# Antibody substitutions against a Methylococcales transcriptional regulator

The target was a transcriptional regulator from Methylococcales, possibly just one domain of it.

Target sequence: METLIPVSNDILDHYTKLCESVPLYPLHSEQDYDKAVVILNYLLDAGGANENHPLARLVDALGVFIGEYETHHEYLQ

Starting Fv, numbered sequentially along each chain: VH: QVQLQESGPGLVAPSQSLSITCTVSGFSLTVFDINWVRQPPGKGLEWLGMIRMDGLKAYNSALKSRLSISKDNSKSQVFLKMNSLHTDDTARYYCARSFAYIFQYWGQGTTLTVSS VL: DIVLTQSPASLSASVGETVTITCRASGNIGIRLAWYQQKQGKSPQLLVYSASYLKDGVPSRFSGSGSGTQYSLKINSLQPEDFGSYYCQHGRGLPLTFGGGTKLEIK

Predicted structure:
């Protein structure tokens, strides 16, 4: 890496602001999951469905948390 | 652009096996799930199974013994195999991209006729 | 497996009317229900996800409601392009299932 920026107040501020809209963290309840799914669909509609759109990586990241919840809660039968 | 396209044999004899390929573009199979859904003529939609982005598979309970789903991420292809075909398996077969079990993108479907 | 029961199986209505289609789940699925429209000879298209959220581009005359085991799709002021078949589908967990469908025809 040419430059490594240590963790700073800017990273905290940006993450905090992002998380006001997008639950970019592990999901622990059905309510958390249901909210995350709605936000995911909004991101897809805003252009994130297209792999070339800037939101596509955010869709991917949120999708990891959604998929992890599904793996632990959706296979019961 | 997100696109799914099914290709299959069209006509197959009873007791034979079906192999249908879903070719996708505009997204990675490591990020989205792919489902197979069929629709007999004049009838409703029937979920057949899925392969998740992580490779986990699930199948329709009634058809599980005859179904196999696999994928090749590098070729952007998903495969449906169904053994021991009956005339009741005559249907239009779709692949569909999903996230959180919601099917936002569907292929045009490919028709399979099972006839002697 | 969750069974989804749609009613009615078919419905005749005129342009300008309001119709309601119902879907009942055999077990609690929360808000994890989607509605699809299928026009003759076409692939299904997503209308509503998570029981009540409209897919982008879907006209506001469509609305979804319900939670738990009872769900409805309402179409206000029917237009000619709304005639076709409608399916509910649950996403509570695997395996996934569709309702039996509702065919909406011009009276």
């Amino acid at each position: 890496m040419e430059t490594l920026i240590p963790v700073s107040n800017d990273i905290l501020d940006h993450y905090t602001k992002l998380c006001e809209s997008v639950p970019l963290y592990p999901l622990h309840s059905e309510q958390d999951y249901d909210k995350a799914v709605v936000i995911l669909n909004y991101l897809l509609d805003a252009g994130g469905a297209n792999e070339n759109h800037p939101l596509a990586r955010l869709v991917d990241a949120l999708g990891v948390f959604i998929g992890e919840y599904e793996t632990h809660h959706e296979y019961l039968q | 652009q997100v696109q799914l396209q099914e290709s299959g044999p069209g006509l197959v004899a009873p007791s034979q096996s079906l192999s249908i390929t879903c070719t996708v573009s505009g997204f990675s199979l490591t990020v989205f799930d792919i489902n197979w859904v069929r629709q007999p003529p004049g009838k409703g939609l029937e979920w057949l199974g899925m392969i998740r982005m992580d490779g986990l598979k699930a199948y329709n309970s009634a058809l599980k013994s005859r179904l196999s789903i696999s994928k090749d991420n590098s070729k952007s292809q998903v495969f449906l195999k169904m053994n021991s075909l009956h005339t009741d398996d005559t249907a239009r077969y779709y692949c569909a991209r999903s996230f959180a079990y919601i099917f936002q993108y569907w292929g045009q479907g490919t028709t399979l006729t099972v006839s002697s | 497996d969750i069974v989804l029961t749609q009613s009615p199986a078919s419905l005749s209505a005129s342009v300008g009317e309001t119709v309601t289609i119902t879907c009942r789940a055999s077990g609690n699925i929360g808000i994890r229900l989607a509605w699809y429209q299928q026009k003759q000879g076409k692939s299904p298209q997503l209308l509503v996800y998570s029981a009540s959220y409209l897919k982008d581009g879907v006209p506001s005359r469509f609305s979804g409601s319900g939670s738990g085991t009872q769900y409805s799709l309402k179409i206000n002021s029917l237009q000619p392009e709304d005639f076709g078949s409608y399916y509910c589908q649950h996403g509570r967990g695997l395996p996934l299932t569709f309702g039996g469908g509702t065919k909406l025809e011009i009276k």

All structures and binding outcomes here were predicted by modeling, not measured.

## Variant 1

The substitutions were heavy-chain V to I at position 31 and light-chain D to R at position 56. V31 had rested against target D60, while D56 made a backbone hydrogen bond to target D45 despite their like charges.

As far as predicted binding went, the pair was neutral, so the starting design remained the baseline. I31 still touched D60, and R56 kept the hydrogen bond and added one to the D45 backbone. No salt bridge formed, which may be why removing the repulsion achieved little.

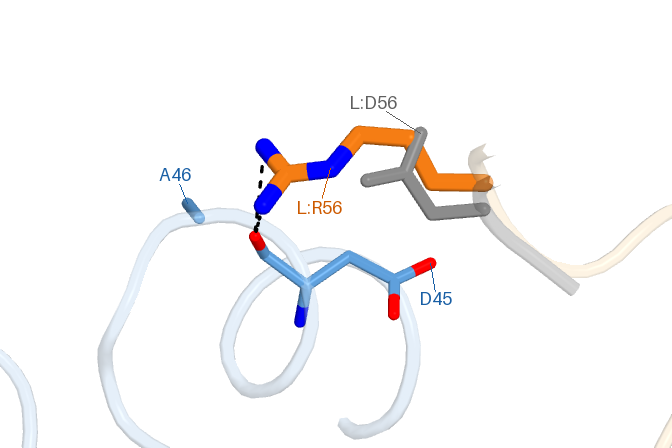
Light-chain D to R at position 56 near target D45 and A46, with the old side chain gray, the new one orange and target residues blue. The close-ups each come from a single predicted structure, whose polar contacts are dashed; the text goes by what most predictions agree on, which may be fewer bonds.

## Variant 2

This variant combined heavy-chain D to S at position 54 with light-chain R to Y at position 32. D54 had only grazed target T71, whereas R32 lay against target Y33 and formed salt bridges with D34 and E74.

As a result of these substitutions, much predicted affinity was lost, and they were dropped. The complex could not be modeled reliably. Removing a positive charge from between acidic residues was the likelier cause, although neither change was tested alone.

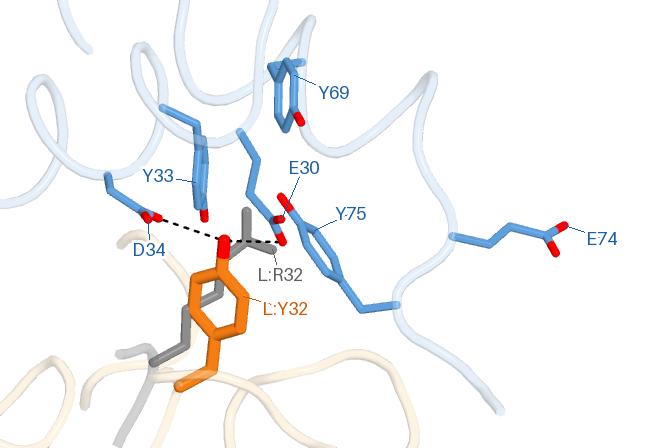
Light-chain R to Y at position 32, with target E30, Y33, D34, Y69, E74 and Y75.

## Variant 3

The light chain received I to W at position 31 and G to R at position 91. I31 had leaned on target D34, and G91 hardly reached target E74.

This variant was a worse predicted binder than the baseline and was discarded. R91 formed a salt bridge with D34, hydrogen-bonded to target Y33 and Y75, and touched V37. However, W31 found no stable contact, and heavy-chain Y101 stopped packing against E74. The added bulk may have disturbed the fit more than the new bonds helped.

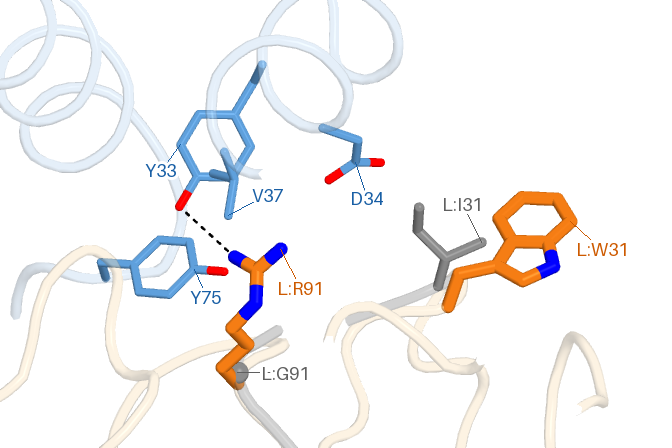
Light-chain G to R at position 91 and I to W at position 31, with target Y33, D34, V37 and Y75.

## Variant 4

Heavy-chain F to E at position 99 was paired with light-chain R to Y at position 32. F99 had sat against target L40, G63 and I66, and R32 against target Y33, D34 and E74.

Predicted binding trailed far behind the baseline, which stayed in place. Again no dependable binding arrangement emerged. The repeat cast more suspicion on losing R32, but placing an acid in a hydrophobic patch could also have been costly.

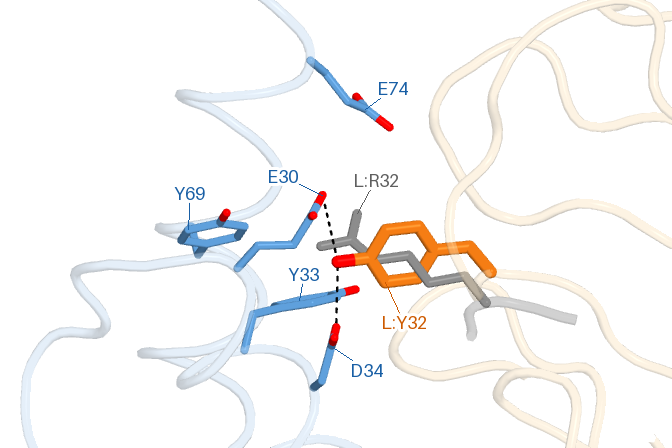
Light-chain R to Y at position 32, beside target E30, Y33, D34, Y69 and E74.

## Variant 5

The only substitution was heavy-chain F to Q at position 99, replacing the ring that contacted target L40, G63 and I66.

For predicted binding, this was beneficial, and it became the baseline. Q99 retained only the L40 contact. Light-chain R32 gained a salt bridge with target E30, while packing was lost between heavy-chain Y101 and target E74 and between light-chain Y49 and target V38. The contacts did not clearly explain the gain. Perhaps a flexible side chain let the loops settle better, without the charge that glutamate had brought.

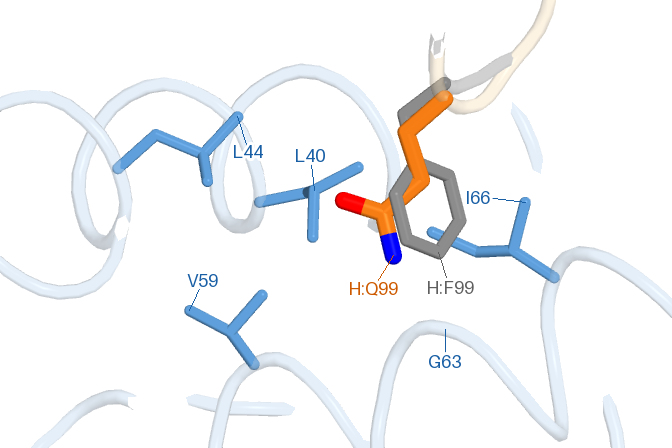
Heavy-chain F to Q at position 99, with target L40, L44, V59, G63 and I66.

## Variant 6

The heavy chain took Y to F at position 101 and Y to W at position 105. Y101 had packed against target E70 and hydrogen-bonded to E74, while Y105 touched target A49.

Predicted affinity was gained, and both were carried forward. F101 contacted target E70, Y75 and L76, and W105 stayed on A49. Light-chain R32 and R92 also engaged Y75, though R32 gave up its salt bridge with E74. Closer packing around the target's C-terminal end plausibly accounted for the improvement.

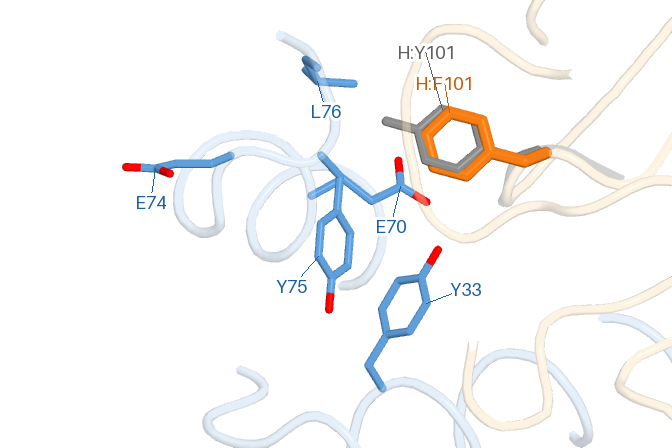
Heavy-chain Y to F at position 101, with target Y33, E70, E74, Y75 and L76.

## Variant 7

Next came heavy-chain M to R at position 53 and F to H at position 101. M53 had just brushed target G63, and F101 lay against target E70, Y75 and L76.

This variant was a better predicted binder than the baseline and replaced it. R53 formed a salt bridge with target D60 and hydrogen-bonded to its backbone, while H101 hydrogen-bonded to target E74. Heavy-chain R52 lost its salt bridge with E70 but bonded to the target G67 backbone. Both new residues suited an acidic surface, and their contributions could not be separated.

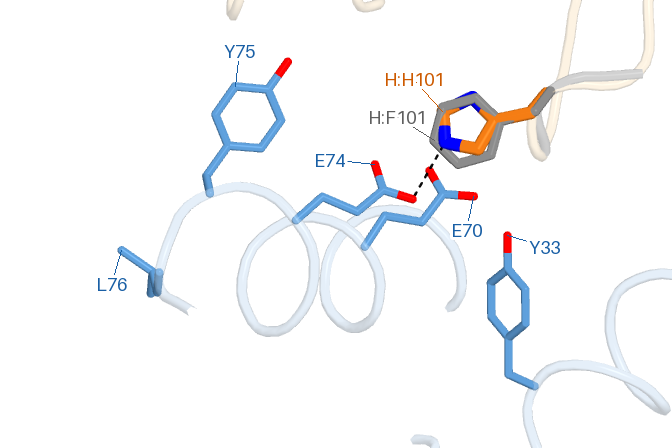
Heavy-chain F to H at position 101, with target Y33, E70, E74, Y75 and L76.

## Variant 8

The substitutions were heavy-chain R to A at position 52 and R to I at position 53. R52 had hydrogen-bonded to target T71 and the G67 backbone and rested on Y75, while R53 held target D60.

Predicted binding fell short of the baseline, so both arginines stayed. Neither replacement kept a lasting contact, and heavy-chain K57 lost its backbone hydrogen bond to Y75. Shorter, nonpolar side chains apparently could not supply the reach and polar bonds this helix favored.

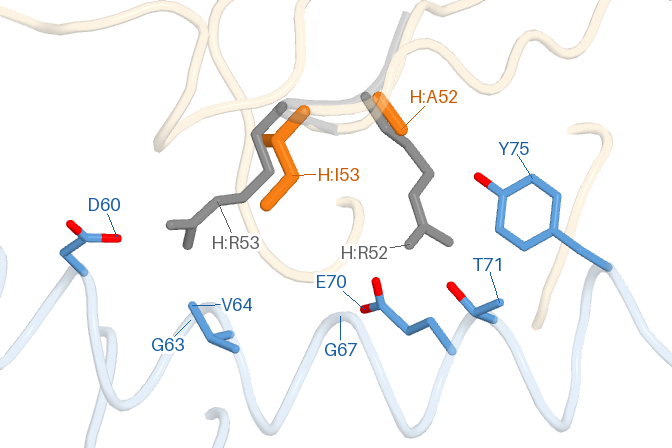
Heavy-chain R to A at position 52 and R to I at position 53, with target D60, G67, T71 and Y75 among the residues shown.

## Variant 9

This variant had heavy-chain F to L at position 27 and light-chain Y to E at position 53. F27 had scarcely met target E51, and Y53 covered target V38 and Y42.

In terms of modeled binding, the pair was neutral and was not kept. L27 packed against E51, while the new glutamate touched V38 and hydrogen-bonded to Y42. These gains may have been offset as heavy-chain F32 left target V59 and light-chain R32 left target E30.

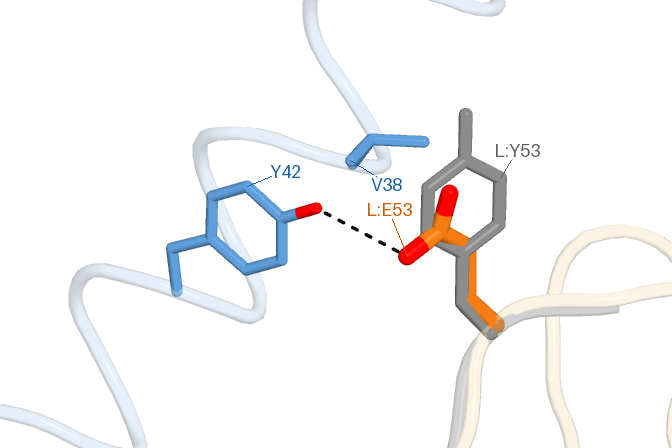
Light-chain Y to E at position 53, with target V38 and Y42.

## Variant 10

Heavy-chain W to Y at position 105 restored the original residue where tryptophan had touched target A49.

Predicted affinity was neither gained nor lost, and W105 remained. Tyrosine made the same contact, so either ring seemed sufficient. This suggested that position 101 had driven the gain in variant 6, although the background had since changed.

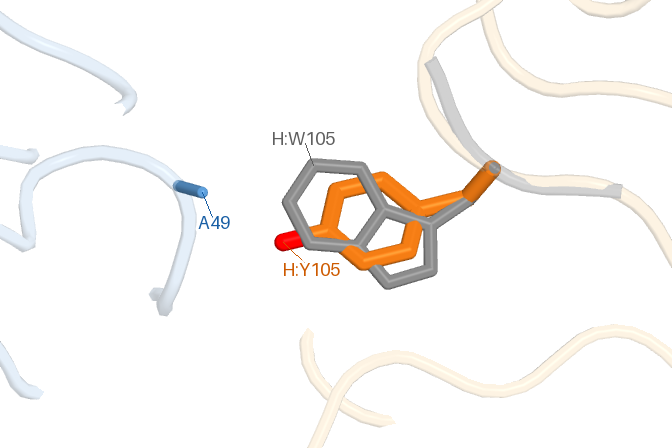
Heavy-chain W to Y at position 105, with target A49.

## Variant 11

Heavy-chain S to A at position 28 came with light-chain Y to I at position 49. S28 had been at the fringe of target E51, and the framework residue Y49 lay against target N41.

The variant was about as good a predicted binder as the baseline, which was retained. A28 remained marginal and I49 still packed against N41, suggesting that this contact did not require a ring.

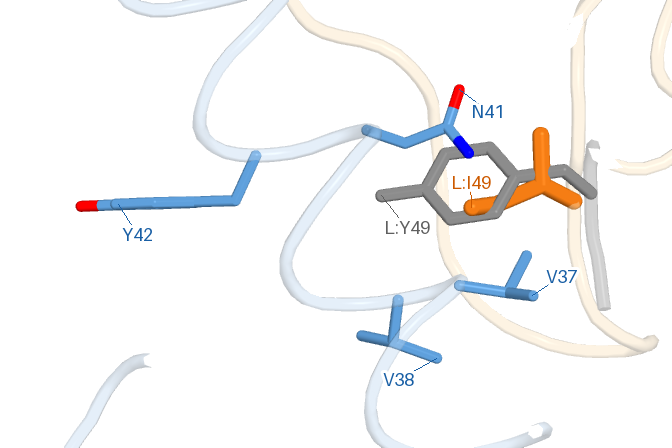
Light-chain Y to I at position 49, with target V37, V38, N41 and Y42.

## Variant 12

The heavy chain received F to Y at position 27 and I to F at position 102. F27 had made slight contact with target E51, as had I102 with target V37 and N41.

Predicted binding resembled that of the baseline, and neither was adopted. Y27 packed against target N50 and E51, and F102 against V37. Meanwhile, heavy-chain G26 lost its backbone hydrogen bond with E51, and heavy-chain F32 left target L44 and V59. The larger residues seemed to trade old contacts for new ones.

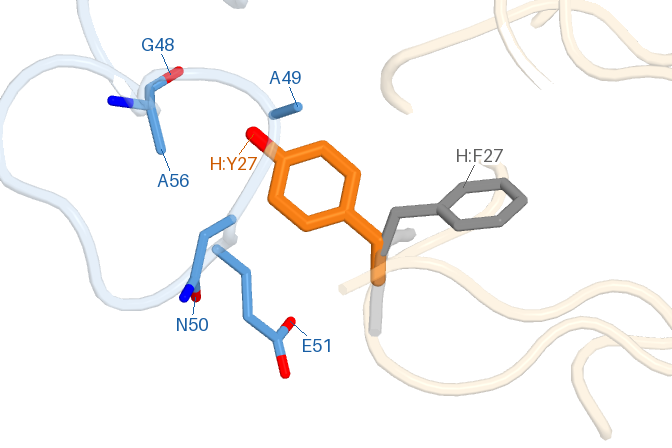
Heavy-chain F to Y at position 27, with target G48, A49, N50, E51 and A56.

## Variant 13

Light-chain Y to R at position 53 replaced the ring lying on target V38 and Y42.

As far as expected binding went, this was neutral, leaving the baseline unchanged. Arginine touched V38 and hydrogen-bonded to Y42, just as glutamate had. With both charges tolerated, the site probably cared little about charge.

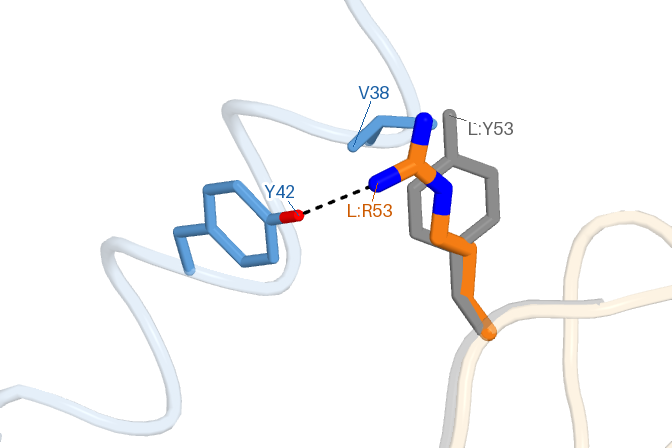
Light-chain Y to R at position 53, with target V38 and Y42.

## Variant 14

The light chain took G to Y at position 30 and L to Q at position 94. G30 had barely reached target E30, and L94 rested on target E74 and Y75.

These substitutions brought no clear change in predicted affinity and were set aside. Y30 packed against E30, and Q94 hydrogen-bonded to the E74 backbone while staying on Y75. Light-chain R32 and R92 both lost hold of E30, which may have canceled any benefit.

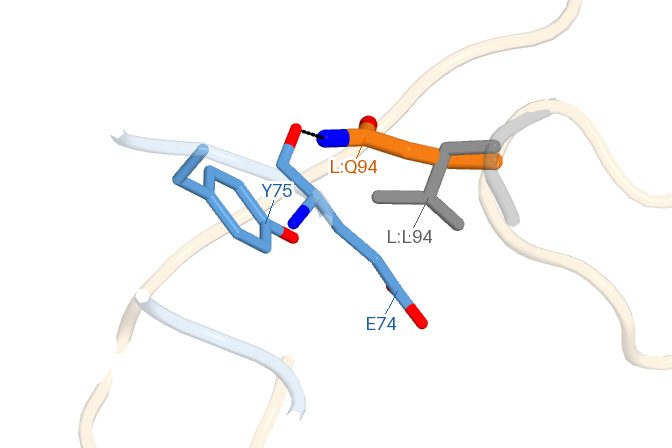
Light-chain L to Q at position 94, with target E74 and Y75.

## Variant 15

Heavy-chain S to T at position 28 accompanied light-chain I to V at position 31. S28 had skimmed target E51, and I31 touched target D34.

This variant was predicted to bind about as well as the baseline and was not carried forward. Both contacts persisted, as might be expected of such conservative changes.

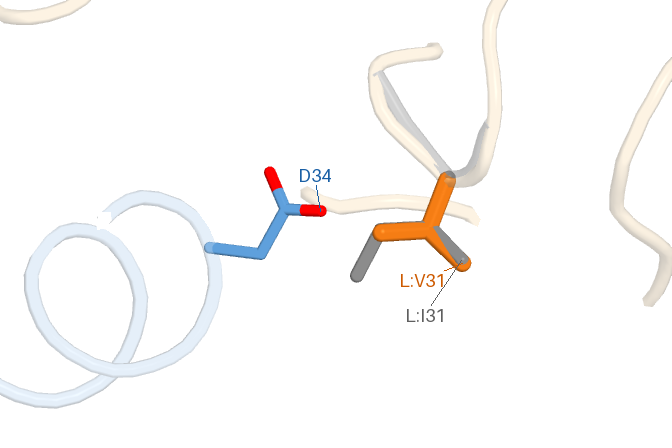
Light-chain I to V at position 31, with target D34.

## The best design and what the target favored

Variant 7 was the best overall, with far better predicted binding than the start and a confidently modeled interface. It carried heavy-chain R53, Q99, H101 and W105, with an unchanged light chain.

Final sequence: VH: QVQLQESGPGLVAPSQSLSITCTVSGFSLTVFDINWVRQPPGKGLEWLGMIRRDGLKAYNSALKSRLSISKDNSKSQVFLKMNSLHTDDTARYYCARSQAHIFQWWGQGTTLTVSS VL: DIVLTQSPASLSASVGETVTITCRASGNIGIRLAWYQQKQGKSPQLLVYSASYLKDGVPSRFSGSGSGTQYSLKINSLQPEDFGSYYCQHGRGLPLTFGGGTKLEIK

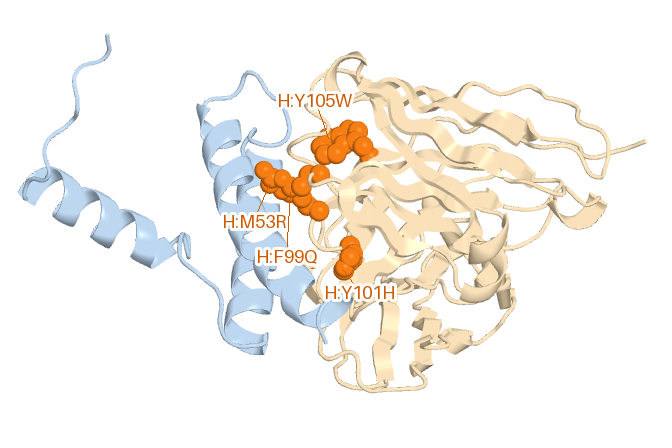
The final complex, with the target pale blue, the binder pale orange and side chains that differ from the start as orange spheres.

The predictions favored long, basic side chains facing the target's acidic and polar helical surfaces: light-chain R32 at D34, heavy-chain R53 at D60, and heavy-chain R52 at G67 and T71. They preferred neutral, flexible glutamine to phenylalanine at heavy-chain position 99, beside target L40. Histidine at heavy-chain position 101, bonding to target E74, did well alongside R53.

Other sites looked permissive. Either tyrosine or tryptophan served at heavy-chain position 105, and light-chain positions 49 and 53 managed without rings.

The predictions argued against replacing light-chain R32 with tyrosine, removing both heavy-chain arginines at 52 and 53, or enlarging light-chain positions 31 and 91 together. An acid at heavy-chain position 99 was also suspect, though all these warnings came from paired substitutions. Extra contacts at the rim brought no predicted gain, often because existing ones were lost in exchange.